The target is a DUF2442 domain-containing protein from Leptolyngbyaceae, possibly one domain of it: MKLNEAVAVRYRRETKAVVVSFADGSQSSWPVRLLEMTKRTDDGYVAIAPNDDELSAVELFGSDAIVWDELGQIFRIEDLQNHIYGRKAWMESLSASVVS

The starting binder is a nanobody, numbered sequentially along its chain: QVQLVESGGGLVQPGGSLRLSCAASGSLSRIFAVGWYRQAPGKQRELVAHIMRKGYAEYADSVKGRFTISRDNAKNTVYLQMNSLKPEDTAVYYCNEVKFTGSNFWGEGLYGSGSWGQGTQVTVSS

Predicted structure:
Amino acid sequence: MKLNEAVAVRYRRETKAVVVSFADGSQSSWPVRLLEMTKRTDDGYVAIAPNDDELSAVELFGSDAIVWDELGQIFRIEDLQNHIYGRKAWMESLSASVVS
Amino acid sequence: QVQLVESGGGLVQPGGSLRLSCAASGSLSRIFAVGWYRQAPGKQRELVAHIMRKGYAEYADSVKGRFTISRDNAKNTVYLQMNSLKPEDTAVYYCNEVKFTGSNFWGEGLYGSGSWGQGTQVTVSS
Repeated sequence: MKLNEAVAVRYRRETKAVVVSFADGSQSSWPVRLLEMTKRTDDGYVAIAPNDDELSAVELFGSDAIVWDELGQIFRIEDLQNHIYGRKAWMESLSASVVS
Repeated sequence: QVQLVESGGGLVQPGGSLRLSCAASGSLSRIFAVGWYRQAPGKQRELVAHIMRKGYAEYADSVKGRFTISRDNAKNTVYLQMNSLKPEDTAVYYCNEVKFTGSNFWGEGLYGSGSWGQGTQVTVSS
């Protein structure tokens, strides 16, 4: 087991954040509101706002990603560690919100 | 580092069927999502369908109901069954890992693999 590998993930309801634990004992946390979550509809892509029960179903995929299989969501842990939470337009919208 | 190789293309008449194969060089279970893409002459490559590890699949509107993507982990292969083919389906078809941040499986800004195979030509013509 490599010491920097992800070994667990969980959703914390009190902070609305996903927490990844690593083999070296460290943890990283990301609020779910940063993550680009959408679904395809007849009218294009629409944002989804999963409830706490749906968000609690997060799992690891190997040591590389977190997934919500029933929501069709995947985030590479390396991307999250590099502050990449969605596509370019999403990331730009996050920056615009913070600047003000 | 799993390489994906396409096969199964050919010439078919409108209304015909083809099954494309995407064979993985390593364990397919190490890939969360595999997508079939296509590129017609003079057009940009587009995602046609993708399938995730537990079998969740999505399709472009233009192929929904006619194409079915499936995966066979025992054979390390992803298939695209194409039925009711139309001339507008003529393209080179590619498979590649679909890398995402989030659920935007159809976006042009997906973080897909940087390398593409040679693809497999599908020609629908009478």

The site includes a hydrophobic patch on the target's strands (Phe61, Val67, Ile74), beside its acidic Glu59 and Asp69. Binder Phe32 covers the patch, binder Arg53 and Lys54 pair with the acids, and CDR3 reaches target Arg40 and Tyr45. Every structure and binding effect here is computed rather than measured. Each candidate is compared with the parent sequence, the best design so far.

## Candidate 1: Gly102Ser

Gly102 in CDR3 grazes target Ile74. Gly102Ser, placed in the parent sequence, is predicted to leave binding where it was. The variant cannot be positioned reliably, so the serine's contacts are unknown. The parent stays.

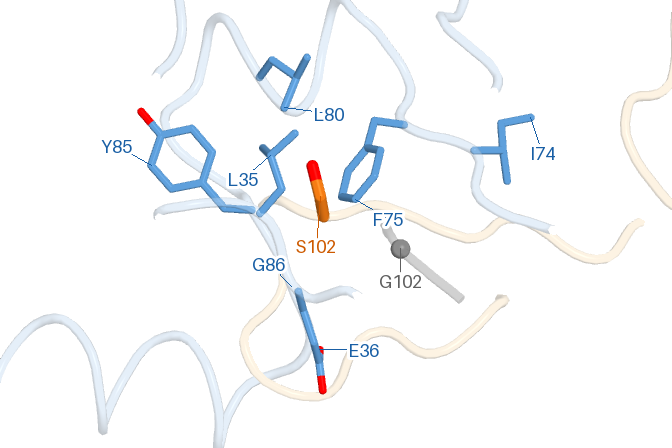
Gly102Ser is laid onto the earlier pose near target Ile74 and Phe75, with the old side chain gray, the new one orange and target residues blue. Dashes in these pictures mark polar contacts in a single prediction; a bond that most other predictions lack is treated as absent in the text.

## Candidate 2: Gly107Phe

Gly107 in CDR3 makes only marginal contact with target Arg87. From what the model says, Gly107Phe likely has no effect on binding. The new ring rests on target Arg40, but that contact brings no evident gain here, and the substitution is set aside.

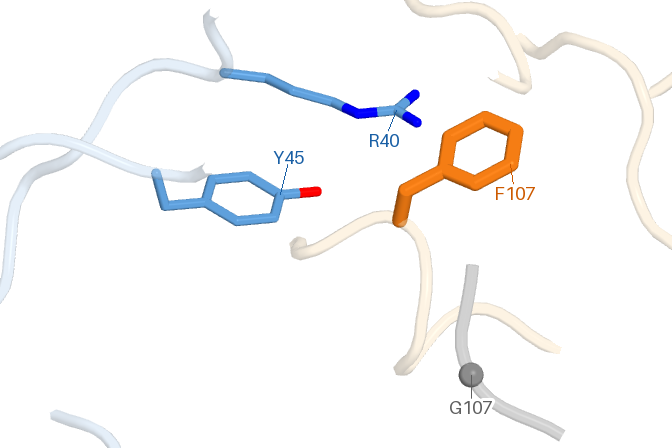
Gly107Phe is shown near target Arg40 and Tyr45, with the old binder laid onto the new pose.

## Candidate 3: Ser103Gln

Ser103 in CDR3 has no consistent partner on the target. With Ser103Gln in place, predicted binding is about the same as for the parent. Glutamine finds no partner either, which probably explains the indifference. Serine stays.

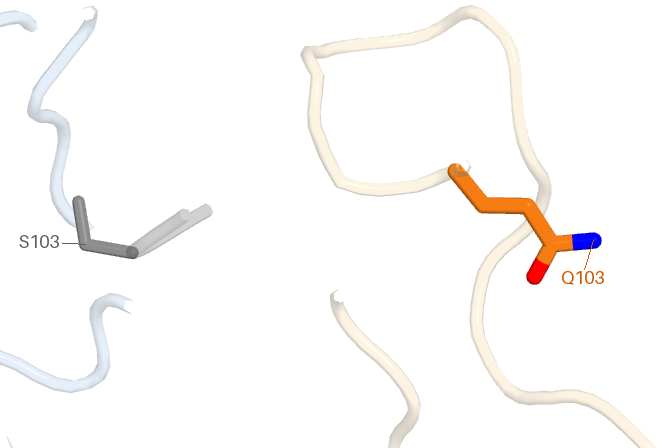
Ser103Gln is shown with the old binder laid onto the new pose and no target residue close enough to draw.

## Candidate 4: Tyr111Asp

Tyr111, later in CDR3, also lacks a steady contact. The binder bearing Tyr111Asp is expected to engage the target about as tightly as the parent does. Aspartate likewise stays clear of the target, so its charge presumably matters little. Tyrosine stays.

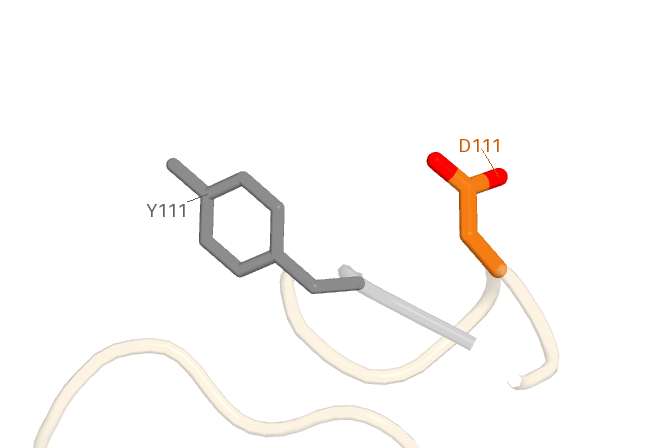
Tyr111Asp is shown with the old binder laid onto the new pose and no target residue within drawing range.

## Candidate 5: Tyr56Phe

Tyr56 in CDR2 lies against target Gly72. In the Tyr56Phe variant, modelled recognition of the target roughly equals that of the parent. The pose shifts, bringing the ring against target Asp69 and Glu70. The hydroxyl appears dispensable, but the parent is kept.

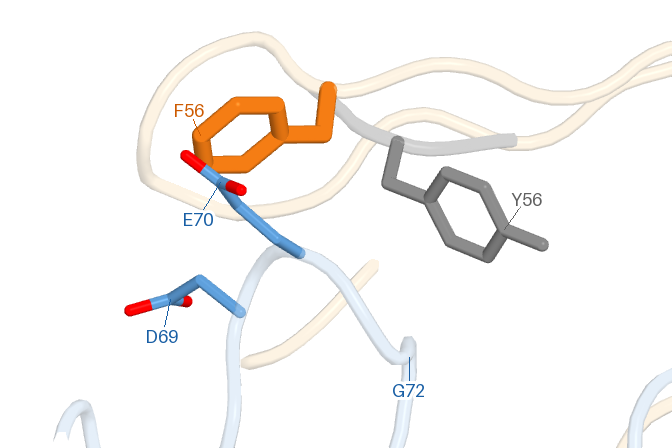
Tyr56Phe is shown with target Asp69, Glu70 and Gly72.

## Candidate 6: Phe32Leu

Phe32 in CDR1 covers target Phe61, Val67 and Ile74. Placed in the parent, Phe32Leu favorably shifts predicted binding. Leucine keeps all three partners, and binder Met52 now reaches target Ile74. A smaller, flexible hydrophobe may let the neighboring loop settle closer. This candidate becomes the parent.

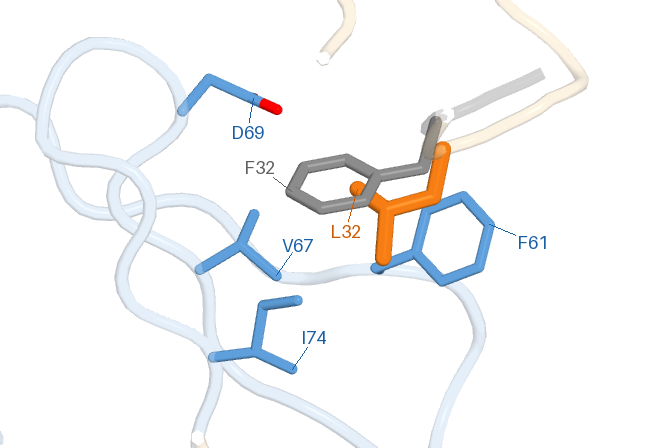
Phe32Leu is shown with target Phe61, Val67 and Ile74, the old binder laid onto the new pose.

## Candidate 7: Leu32Ser

Leu32 now fills that same hydrophobic patch. According to the model, Leu32Ser likely diminishes binding greatly. No reliable pose emerges. Serine is probably too short and polar to bury a surface that leucine and phenylalanine both cover. Leucine stays.

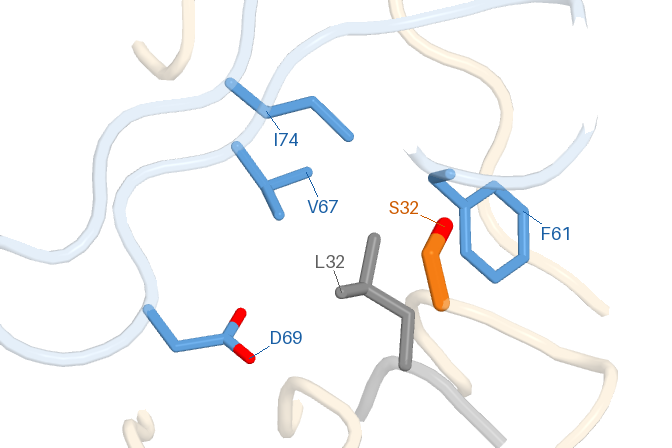
Leu32Ser is shown with target Phe61, Val67 and Ile74.

## Candidate 8: Arg53Lys + Glu58Pro + Thr101Ser

In CDR2, Arg53 forms salt bridges with target Glu59 and Asp69 and leans on target Phe61, while Glu58 touches target Arg40. Thr101 in CDR3 has no steady contact. With all three substitutions in place, predicted binding is weaker than for the parent.

The pose is uncertain, and no single substitution can be blamed. Lysine lacks arginine's broad, flat charged group, and proline may distort the backbone. None is kept.

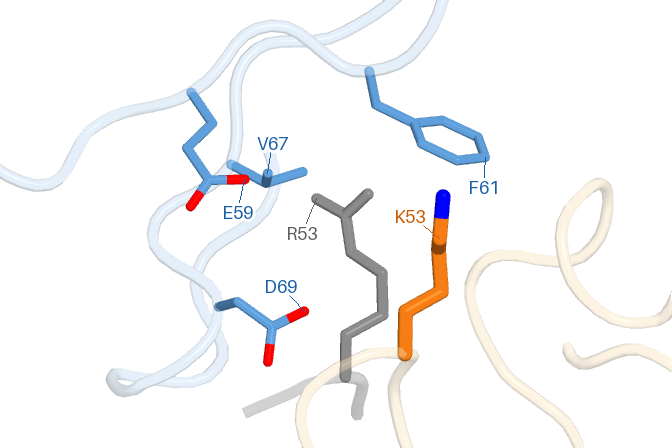
Arg53Lys is shown with target Glu59, Phe61 and Asp69.

## Candidate 9: Met52Leu + Gly102Ser + Gly107Phe

Met52 in CDR2 contacts target Gly72 and Ile74. In this parent, Gly102 skims target Arg76 and Gly107 has no regular partner. The binder bearing all three substitutions is predicted to engage the target more tightly than the parent does.

Leu52 keeps target Gly72, Ser102 brushes target Arg76 and Asp79, and Phe107 rests on target Arg40 while its backbone hydrogen-bonds to target Tyr45. Binder Asn104 and Phe105 lose their packing on target Gln73 and Tyr45, respectively. Both CDR3 substitutions were neutral alone in the starting design, so the gain could come from Leu52, the combination or the Leu32 background. All three enter the parent.

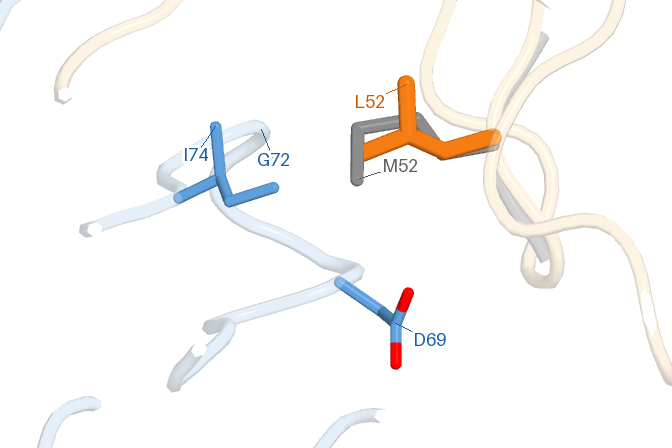
Met52Leu is shown with target Asp69, Gly72 and Ile74.

## Candidate 10: Leu32Phe + Asn104Ser + Trp106Ala

Leu32 sits on the hydrophobic patch. In CDR3, Asn104 touches target Gly86, and Trp106 lies against target Glu36, Tyr45 and Arg87. In the triple variant, predicted recognition is far poorer than in the parent.

The model finds no dependable pose. Reversing the favorable substitution at 32 may contribute, as may leaving only a methyl group at 106, but the effects cannot be separated. The parent stays.

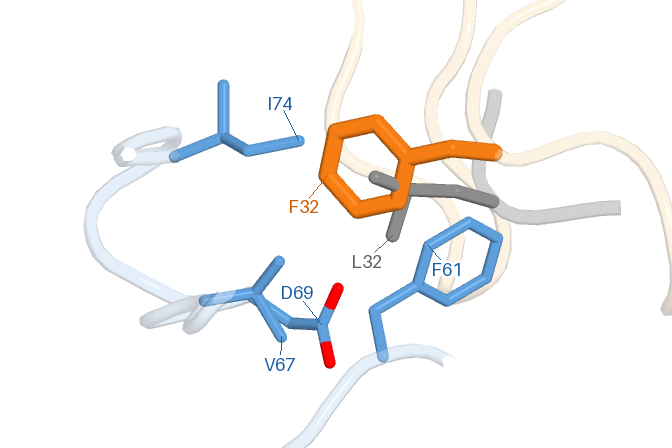
Leu32Phe is shown with target Phe61, Val67 and Ile74.

## Candidate 11: Tyr56Ser

Tyr56 now packs against target Leu71 and Gly72. Introducing Tyr56Ser shifts predicted binding very unfavorably. Serine only skims target Asp69 through Gly72, although binder Leu52 gains contact with Asp69. Since phenylalanine was tolerated, the ring is probably what matters, offering a broad face to an exposed stretch of target backbone. Tyrosine stays.

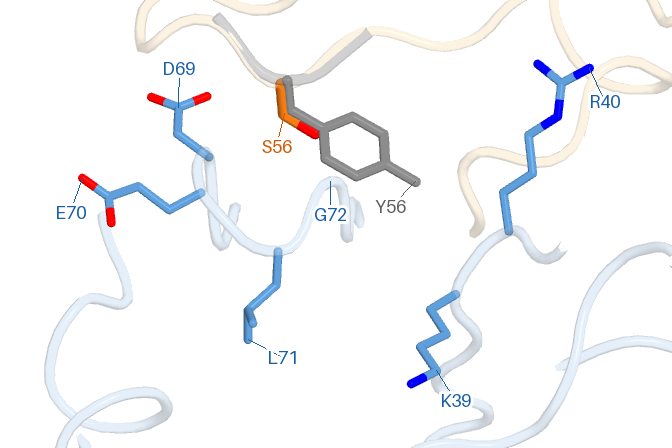
Tyr56Ser is shown with target Asp69, Glu70, Leu71 and Gly72.

## Candidate 12: Phe100Val

Phe100 in CDR3 rests on target Ile74. From what the model says, Phe100Val likely makes no difference to binding. Valine still reaches that isoleucine, suggesting that a modest hydrophobe suffices. The parent is unchanged.

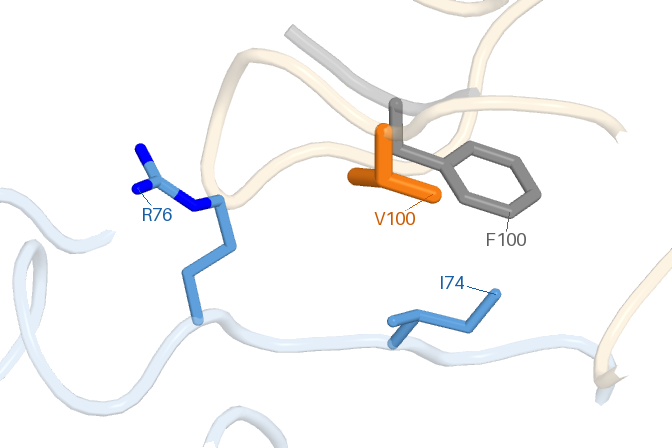
Phe100Val is shown with target Ile74 and Arg76.

## Candidate 13: Tyr59Phe

Tyr59 in CDR2 hydrogen-bonds to target Arg40 through its backbone. With Tyr59Phe in place, computed binding is about the same as for the parent. The bond persists, as it needs no side-chain hydroxyl, and binder Asn104 gains a hydrogen bond to target Gln73. The substitution is not adopted.

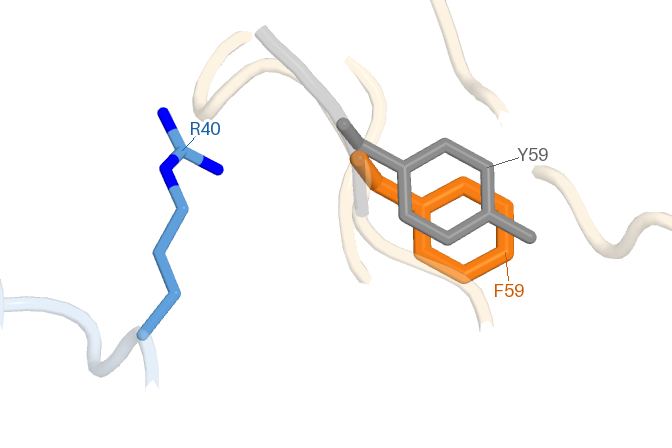
Tyr59Phe is shown with target Arg40.

## Candidate 14: Trp106Asp

Trp106 spreads across target Glu36, Tyr45 and Arg87. The binder bearing Trp106Asp is predicted to engage the target more tightly than the parent does.

Aspartate keeps contact with target Tyr45 and forms a salt bridge with target Arg87. Binder Phe100 gains a backbone hydrogen bond to target Arg76. Binder Ser102 bonds to that arginine's backbone and replaces binder Ser103 against target Phe75. Charge pairing and a reseated loop plausibly outweigh the lost bulk. This candidate becomes the parent.

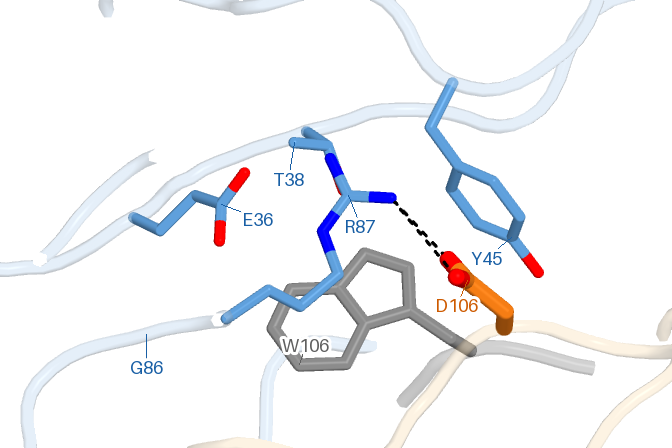
Trp106Asp is shown with target Glu36, Tyr45 and Arg87.

## Candidate 15: Ser102Gly

Ser102 now packs against target Phe75 and Asp79, hydrogen-bonding to Asp79 and the backbone of target Arg76. In the Ser102Gly variant, modelled recognition is far poorer than in the parent.

Glycine hardly reaches target Asp79, and CDR3 contacts reshuffle: some form, but binder Phe100 and Phe105 lose their backbone hydrogen bonds to the target. Serine was neutral in the starting design, so its value probably depends on the loop now presenting its hydroxyl to partners. It stays.

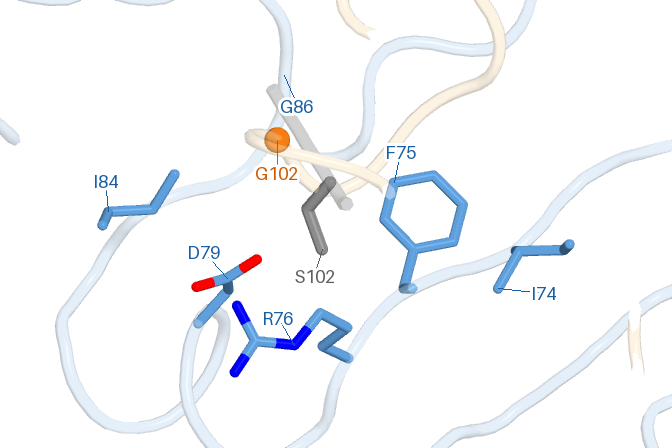
Ser102Gly is shown with target Phe75, Arg76 and Asp79.

## Candidate 16: Phe107Leu

Phe107 lies on target Arg40, with a backbone hydrogen bond to target Tyr45. Placed in the parent, Phe107Leu shifts predicted binding sharply downward.

Leucine holds no steady contact. Binder Glu58 loses its hydrogen bond to target Tyr45 and Ser102 leaves target Phe75 and Arg76, while Asn104 gains bonds to target Gln73 and Ile74. A flat ring can stack on arginine as leucine cannot. This may matter only in the remodelled loop, since the ring added nothing to the starting design. Phenylalanine stays.

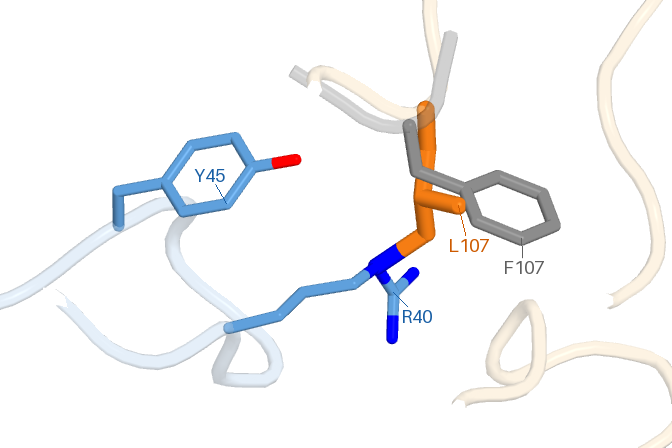
Phe107Leu is shown with target Arg40 and Tyr45.

## Candidate 17: Phe100Tyr

Phe100 touches target Ile74, and its backbone bonds to target Arg76. The model indicates that Phe100Tyr likely diminishes binding. Tyrosine keeps the packing but loses the bond, and binder Glu58 loses its bond to target Tyr45. As valine was tolerated in an earlier parent, the extra length or polarity may be the problem. The substitution is dropped.

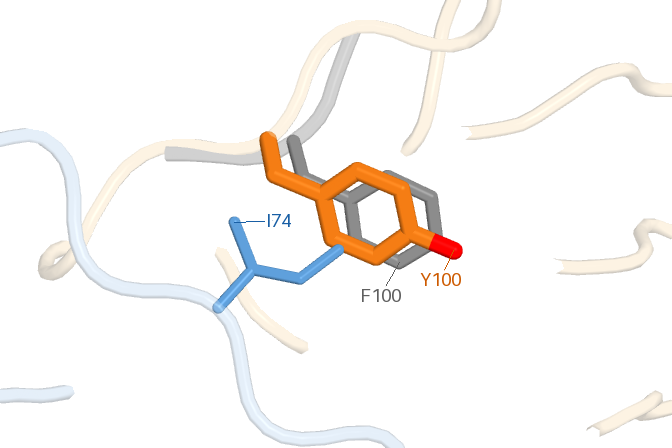
Phe100Tyr is shown with target Ile74.

## Candidate 18: Phe105Leu

Phe105 in CDR3 contacts target Glu36, Tyr45 and Arg87, with a backbone hydrogen bond to Tyr45. With Phe105Leu in place, predicted binding is about the same as for the parent.

Leucine only grazes target Tyr45 and Arg87. Binder Glu58 loses its bond to target Tyr45 and Ser102 leaves target Phe75 and Arg76, while binder Leu52, Lys54 and Ser103 gain packing. The contacts do not readily explain the neutral result. The parent stays.

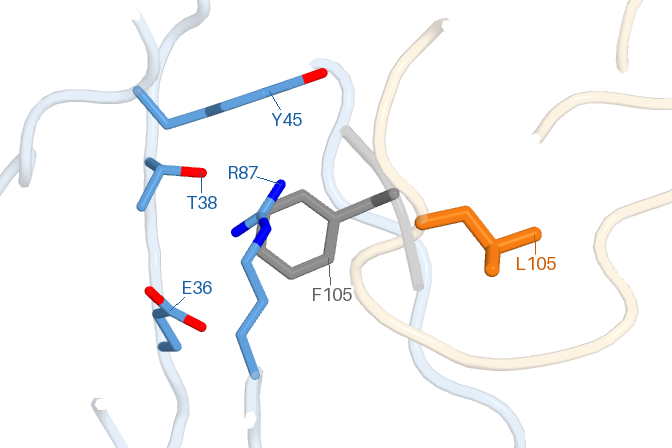
Phe105Leu is shown with target Glu36, Tyr45 and Arg87.

## The resulting design

The best design is candidate 14, carrying Phe32Leu + Met52Leu + Gly102Ser + Trp106Asp + Gly107Phe: QVQLVESGGGLVQPGGSLRLSCAASGSLSRILAVGWYRQAPGKQRELVAHILRKGYAEYADSVKGRFTISRDNAKNTVYLQMNSLKPEDTAVYYCNEVKFTSSNFDFEGLYGSGSWGQGTQVTVSS

It is predicted to bind far better than the starting design, with moderate confidence in the modelled interface.

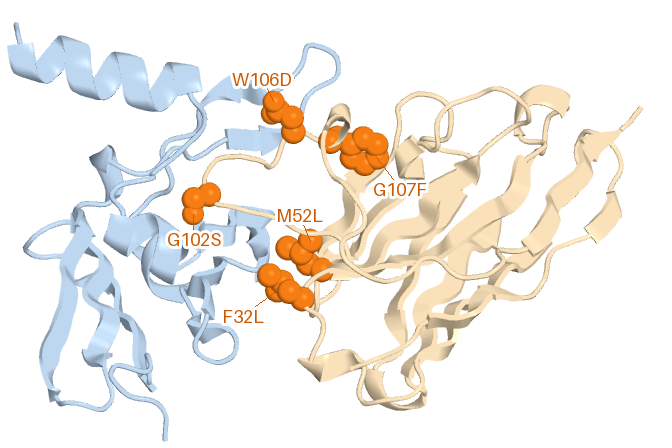
The whole final complex shows the target in pale blue, the binder in pale orange and the side chains that differ from the start as orange spheres.

## What this target wants

The predictions favor a hydrophobe at binder position 32, leucine ahead of phenylalanine, on target Phe61, Val67 and Ile74, and an aromatic ring at 56 over target Leu71 and Gly72. Binder Leu52 adds packing, and binder Arg53 and Lys54 pair with target Glu59 and Asp69, though none of these three was tested alone.

In CDR3, they favor phenylalanine or valine at 100 against target Ile74, and three residues that appear to work together: serine at 102 for target Asp79, aspartate at 106 for target Arg87 and phenylalanine at 107 for target Arg40. Binder positions 59, 103, 105 and 111 tolerate the substitutions tried.

The predictions argue against serine at 32 or 56 and, in the remodelled loop, against tyrosine at 100, glycine at 102 and leucine at 107.